# Side-chain edits in a minibinder against a bacterial DUF4258 protein

The target was a bacterial DUF4258 domain-containing protein.

Target sequence: MQYFFSEHVFRRMAERSFSPNTIKEVIQNGKTIKEYPDDTPYPSRLILGYDGNRPIHVVSAYDQDDDMEYIITVYEPDTQLWTSDFTKRRN

Starting minibinder sequence: QFKPAFSPNVIILNALAKLSPETAMKTISKIKEKYPDEEWSKIPPKKLIEIILKELADSKEDRKQFISNLKNQAEKHGVKSLFKLLQ

All structures and effects on binding described here were computed, and none was tested by experiment.

Step 1. The starting design served as the parent, meaning the best design so far, and received K32R and K76H. In helix 2, K32 touched target A14 and formed a salt bridge with E15, close to the like-charged R11. In helix 5, K76 hydrogen-bonded to target Q2 and lay against M68. Computed binding went down, and both edits were dropped. R32 still touched A14 and E15 but made no salt bridge, while H76 kept M68 and exchanged the Q2 bond for one to target D66. Either altered polar pairing could have been responsible.

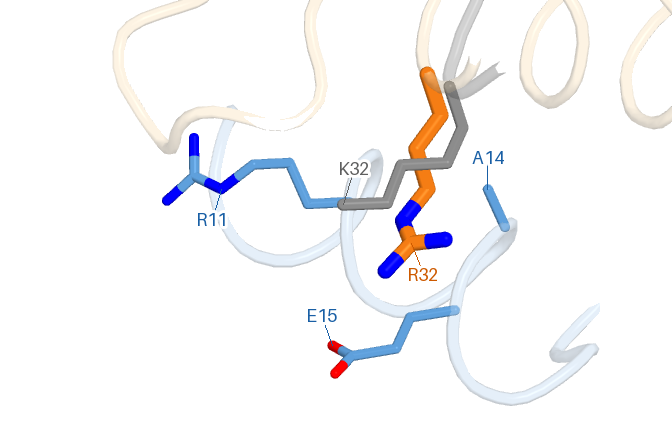
K32R is shown beside target R11, A14 and E15, with the old side chain gray, the new one orange and target residues blue. Dashes in these pictures mark polar contacts in a single prediction; the text counts only contacts that most of the models share.

Step 2. M25E replaced a helix 2 methionine that rested against target M13, F18, S19 and P20. Predicted binding was weaker, so the parent stood. Of those partners, glutamate retained only P20, and binder I28 also lost touch with target M13. A charged group was probably a poor substitute for a flexible, nonpolar chain in this largely hydrophobic patch.

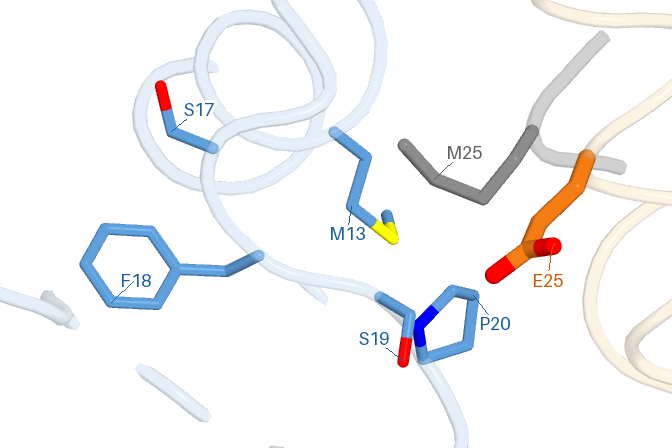
M25E is shown with target M13, S17, F18, S19 and P20.

Step 3. S41H and K76W were made together. S41, in helix 3, hydrogen-bonded to target E7 through both backbone and side chain, while K76 contacted target Q2 and M68. The pair lowered computed binding and was discarded. H41 still bonded to E7, though no longer through its backbone, and W76 met target D66 and M68 but gave up Q2. Binder M25 also lost target F18 and S19, suggesting that the added bulk disturbed the fit beyond the edited sites.

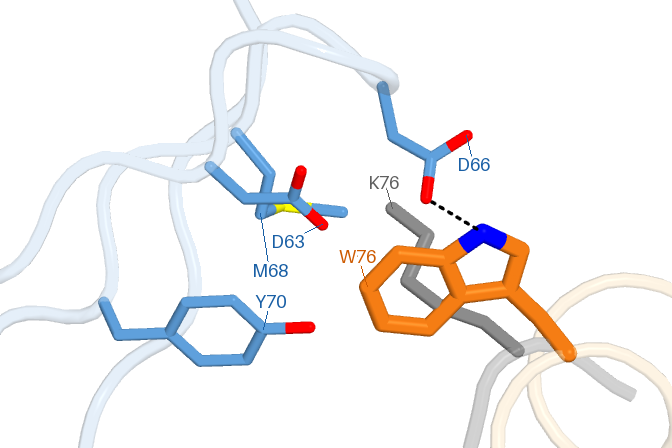
K76W is shown near target D63, D66, M68 and Y70, with the old binder laid onto the new pose.

Step 4. This step combined A17S and W40N. A17, in helix 1, touched target F5 and F10. W40, in helix 3, lay across target E7, F10 and R11 and made a backbone hydrogen bond to E7. Predicted binding was far weaker, and neither edit was kept. S17 preserved the alanine's contacts, whereas N40 had no lasting contact with the target. Loss of the large aromatic surface was the likelier cause, although a hydroxyl beside two phenylalanines may have added a cost.

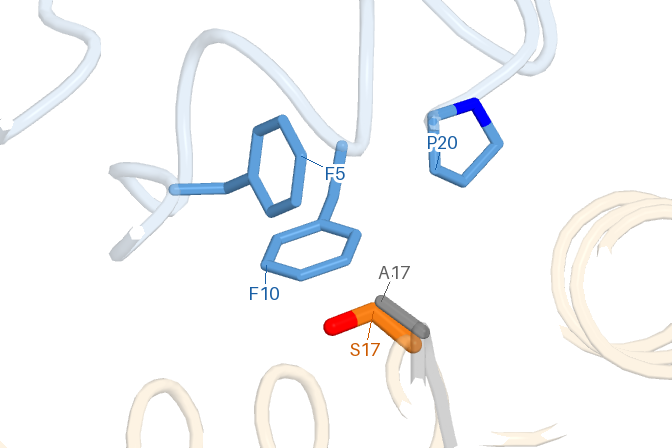
A17S is shown with target F5, F10 and P20.

Step 5. M25N returned to the methionine that spanned target M13, F18, S19 and P20. Computed binding fell, and methionine stayed. Asparagine reached only M13, while binder P21 slid from target N21 to P20. Since a neutral replacement also did poorly, charge alone seemed unlikely to explain step 2, and the site probably favored methionine's reach and nonpolar surface.

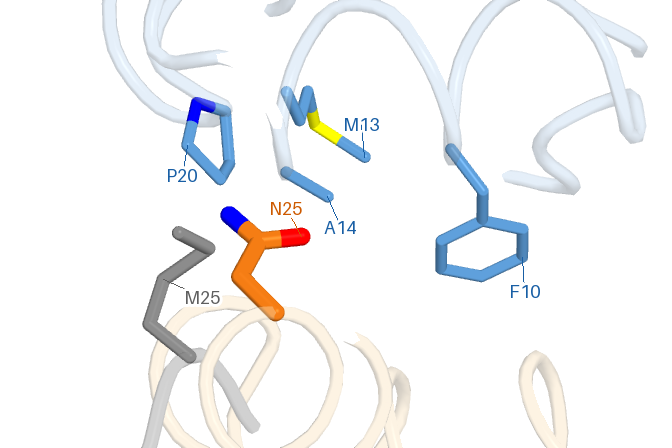
M25N is shown near target F10, M13, A14 and P20, with the old binder laid onto the new pose.

Step 6. Y35W enlarged a binder loop residue that only grazed target R11. Predicted binding was essentially unchanged, and the parent was retained. W35 found no stable partner, although binder F2 gained a contact with target P41. Position 35 apparently lay too far toward the edge for a larger ring to matter.

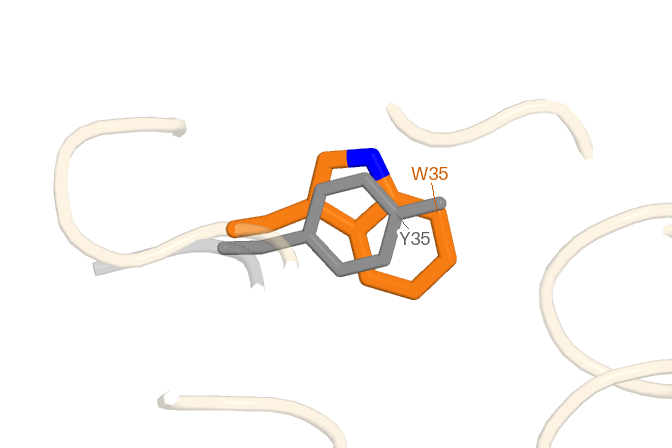
Y35W is shown with no target residue close enough to be drawn.

Step 7. S41R replaced the serine whose backbone and hydroxyl bonded to target E7. Computed binding stayed about level, so the edit was not adopted. Arginine formed a salt bridge with E7 but also approached the positive charge of target R11. The binder shifted, gaining contacts through its F2 and losing others through I11, P21 and M25. These gains and losses may have roughly canceled.

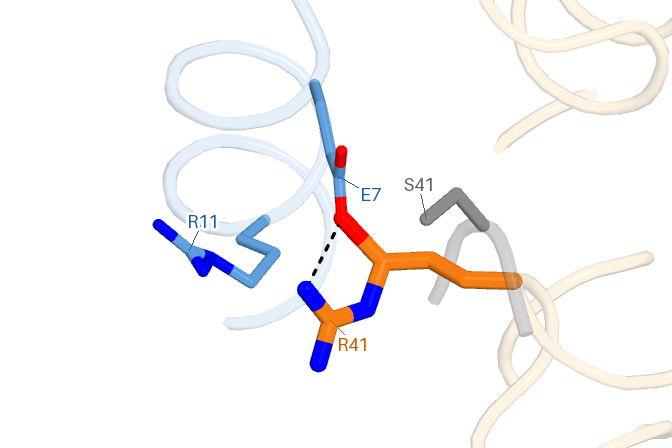
S41R is shown with target E7 and R11.

Step 8. V10I and L13M altered helix 1, where V10 touched target F4 and E7, and L13 touched target F10. The result was weaker predicted binding, and the pair was set aside. Both new residues kept the same partners, so their own contacts did not explain the decline. Elsewhere, binder I28 lost target M13 and binder S41 lost its side-chain bond to E7, possibly because the new shapes slightly changed how the helices were seated.

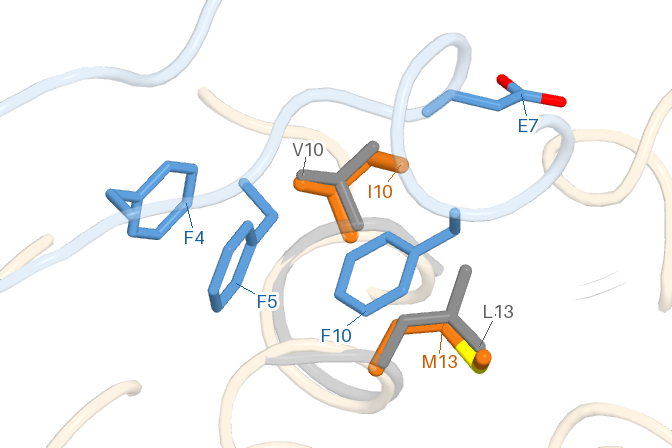
V10I and L13M are shown with target F4, F5, E7 and F10.

Step 9. H77W put a larger ring in helix 5, where histidine leaned on target F4. There was little change in computed binding, and histidine was retained. W77 reached target M68 as well as F4, but the binder moved, separating its I11 from F4 and its M25 from target F18 while making other contacts. The larger ring seemed to rearrange the interface without a net benefit.

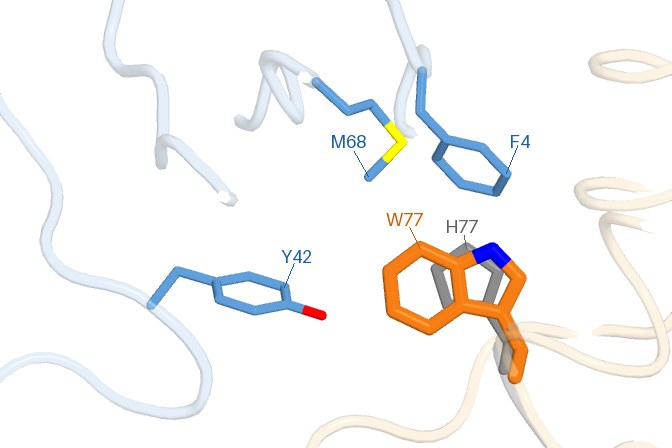
H77W is shown near target F4, Y42 and M68, with the old binder laid onto the new pose.

Step 10. I11Y and L13A changed two helix 1 residues that contacted target F4 and F10, respectively. Computed binding dropped sharply, and both edits were rejected. Y11 and A13 still touched those rings, but binder V10 lost target E7, and binder E38 and W40 lost their contacts with target R11. Alanine probably covered F10 less fully, and tyrosine may have crowded F4, but the two effects could not be separated.

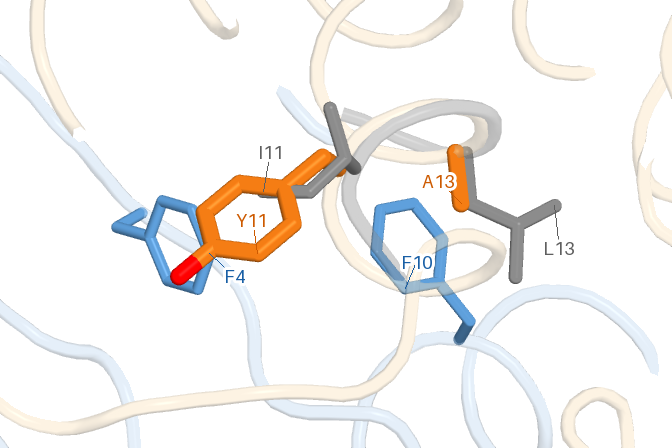
I11Y and L13A are shown with target F4 and F10.

Step 11. P21D replaced a helix 2 proline that rested against target N21. Predicted binding was stronger, and this variant became the parent. Aspartate touched target S19 and N21, hydrogen-bonding to both side chains and to the backbone of N21. These residues sat at the beginning of a target helix, where exposed backbone NH groups commonly favor a negatively charged acceptor. The carboxylate probably supplied such a partner, which proline's ring could not do.

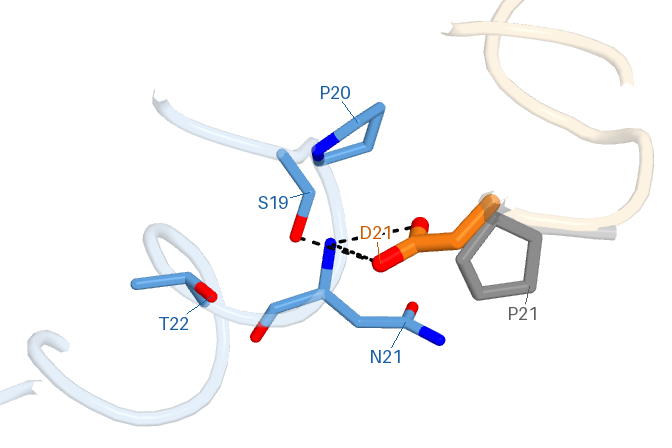
P21D is shown with target S19, P20, N21 and T22.

Step 12. In the new parent, I28T changed a helix 2 isoleucine that contacted target F10, M13 and A14. The edit brought computed binding down and was dropped. Threonine only brushed F10 and A14, and a salt bridge between binder K3 and target D63 also disappeared. The smaller, more polar side chain likely left this hydrophobic face of the target helix poorly covered.

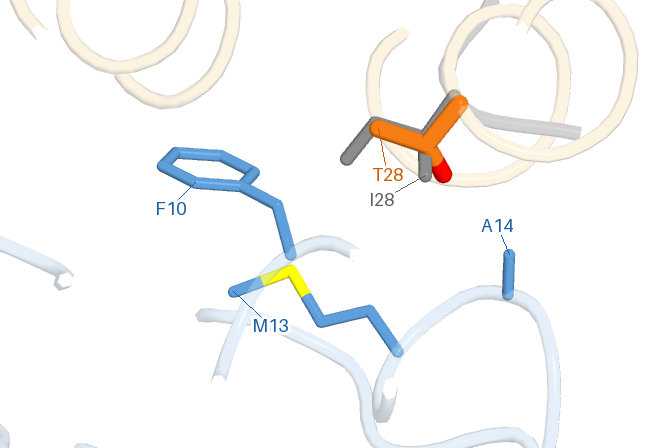
I28T is shown with target F10, M13 and A14.

Step 13. F2Y and W40F exchanged one aromatic residue for another at each site. The loop residue F2 lightly touched target P41 and Y42, while W40 covered target E7, F10 and R11. Predicted binding remained about the same, leaving the parent in place. Y2 settled against P41, and F40 preserved the tryptophan's contacts, including the backbone bond to E7. Together with step 4, this suggested that position 40 needed a sizable nonpolar surface, which either ring could provide.

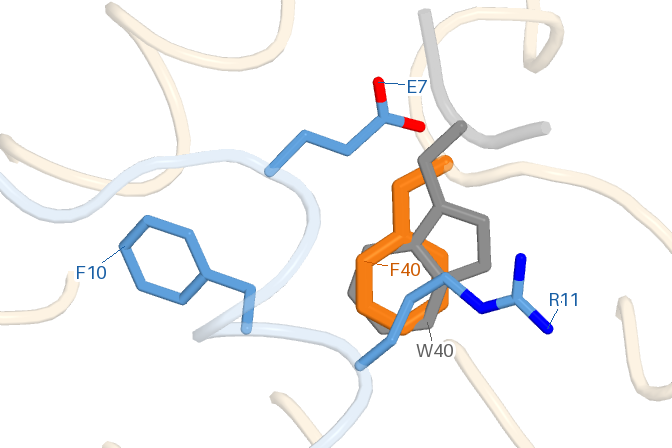
W40F is shown with target E7, F10 and R11.

Step 14. M25W enlarged the methionine that, in this parent, touched target M13 and the stretch from S17 to P20. Predicted binding became much weaker, and the edit was discarded. Tryptophan kept most of those partners, added target R16 and hydrogen-bonded to the backbone of M13. However, binder D21 lost its bond to S19, binder K32 its salt bridge to target E15, and binder W40 its packing against target E7. Although other polar contacts formed, the rigid ring probably fitted only at the expense of better interactions.

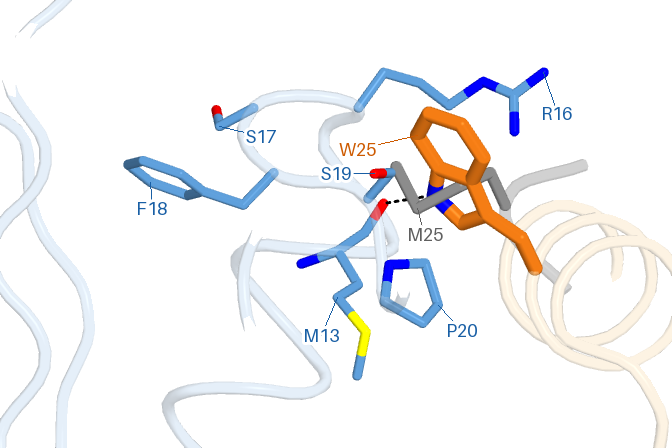
M25W is shown with target M13, R16, S17, F18, S19 and P20.

Step 15. D21L was paired with I28V. D21 hydrogen-bonded to target S19 and N21, and I28 lay against target F10, M13 and A14. Computed binding declined, so neither edit was carried forward. L21 contacted target F5 and P20 but could not reproduce the aspartate's hydrogen bonds, and the shorter V28 no longer reached M13. Both losses plausibly contributed.

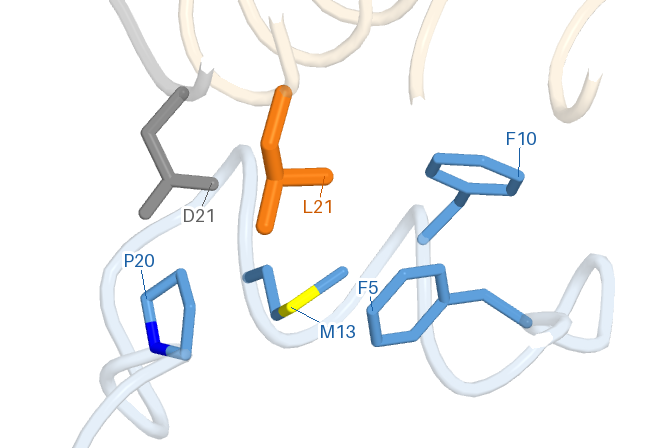
D21L is shown near target F5, F10, M13 and P20, with the old binder laid onto the new pose.

Step 16. I28L was combined with D37V. I28 touched target F10, M13 and A14, whereas D37, in helix 3, had no consistent partner on the target. Computed binding went up, and the variant with both edits became the parent. L28 kept F10 and M13, V37 lay against target R11 and E15, and binder W40 now reached A14. The salt bridge from binder K32 to E15 and the backbone bond from W40 to target E7 were lost. Better nonpolar coverage of the target helix may have outweighed those losses, but neither edit was tested alone.

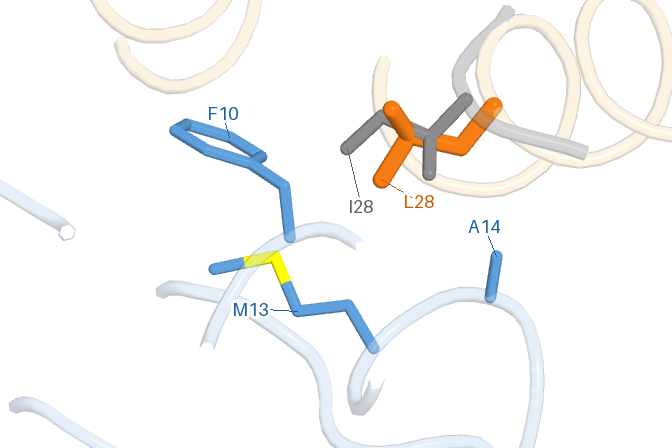
I28L is shown with target F10, M13 and A14.

Step 17. V10L and L28S were applied to this parent, in which V10 touched target F4, S6, E7 and F10, and L28 touched target F10 and M13. The pair made predicted binding far weaker and was rejected. L10 retained only F4 and F10, while S28 met only target A14. As with threonine in step 12, a small polar residue at position 28 probably left hydrophobic surface uncovered, though a poorer fit at position 10 may have shared the blame.

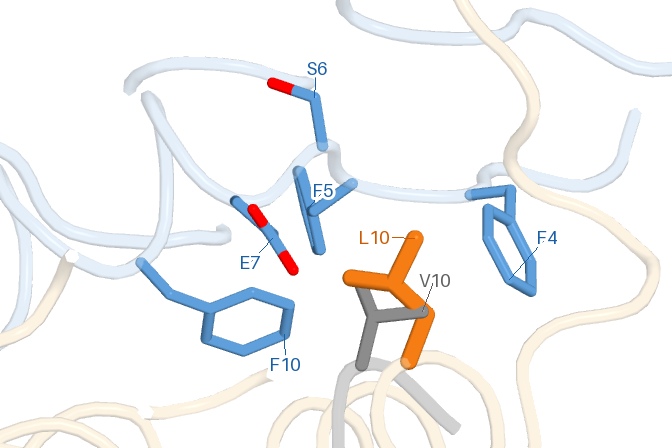
V10L is shown with target F4, F5, S6, E7 and F10.

Step 18. L13M and M25G changed the leucine beside target F10 and the methionine spanning target M13 and S17 through P20. Computed binding fell steeply, and the parent was kept. The new methionine at position 13 still touched F10, but G25 made only a glancing contact with target R16. Removing the side chain at position 25 was the likelier cause, and glycine may also have destabilized helix 2. L13M was never tested alone, so it could have contributed.

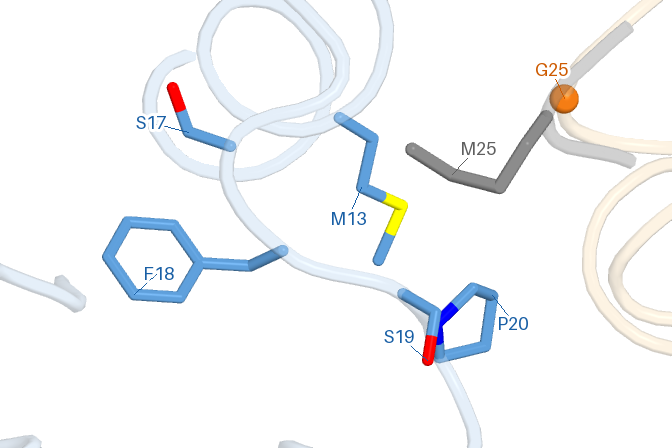
M25G is shown with target M13, S17, F18, S19 and P20.

The best design overall came from step 16 and carried P21D, I28L and D37V. Its interface was modeled with confidence, and its predicted binding was far stronger than that of the starting design.

Final minibinder sequence: QFKPAFSPNVIILNALAKLSDETAMKTLSKIKEKYPVEEWSKIPPKKLIEIILKELADSKEDRKQFISNLKNQAEKHGVKSLFKLLQ

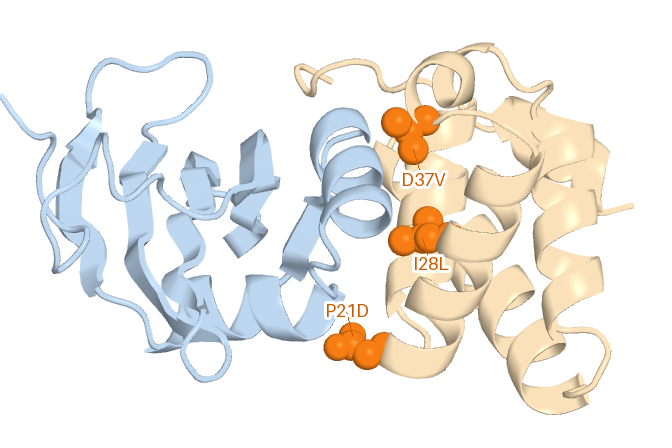
The final complex is shown with the target pale blue, the binder pale orange and the side chains that differ from the start as orange spheres.

For this target, the predictions favored a closely fitted nonpolar center with well-placed hydrogen bonds. Binder F6, V10, I11, L13, N14, A17 and H77 covered the target's aromatic residues F4, F5 and F10, with N14 also bonding to the backbone of F5. In binder helix 2, the preferred residues were aspartate at 21 to accept bonds from target S19 and N21, flexible methionine at 25 to span target M13 and the nearby loop, and leucine or isoleucine at 28. Position 40 accepted either tryptophan or phenylalanine against target F10, and valine at 37 was favored in combination with leucine at 28.

The predictions argued most directly against polar or oversized residues at binder position 25 and small polar ones at 28. Paired edits also cautioned against removing the side chain at 25, the ring at 40 or the carboxylate at 21, reshaping positions 10, 11 and 13, or replacing K76. Larger side chains at 35, 41 and 77 brought no predicted gain in binding, and new contacts did not reliably help when they displaced existing ones.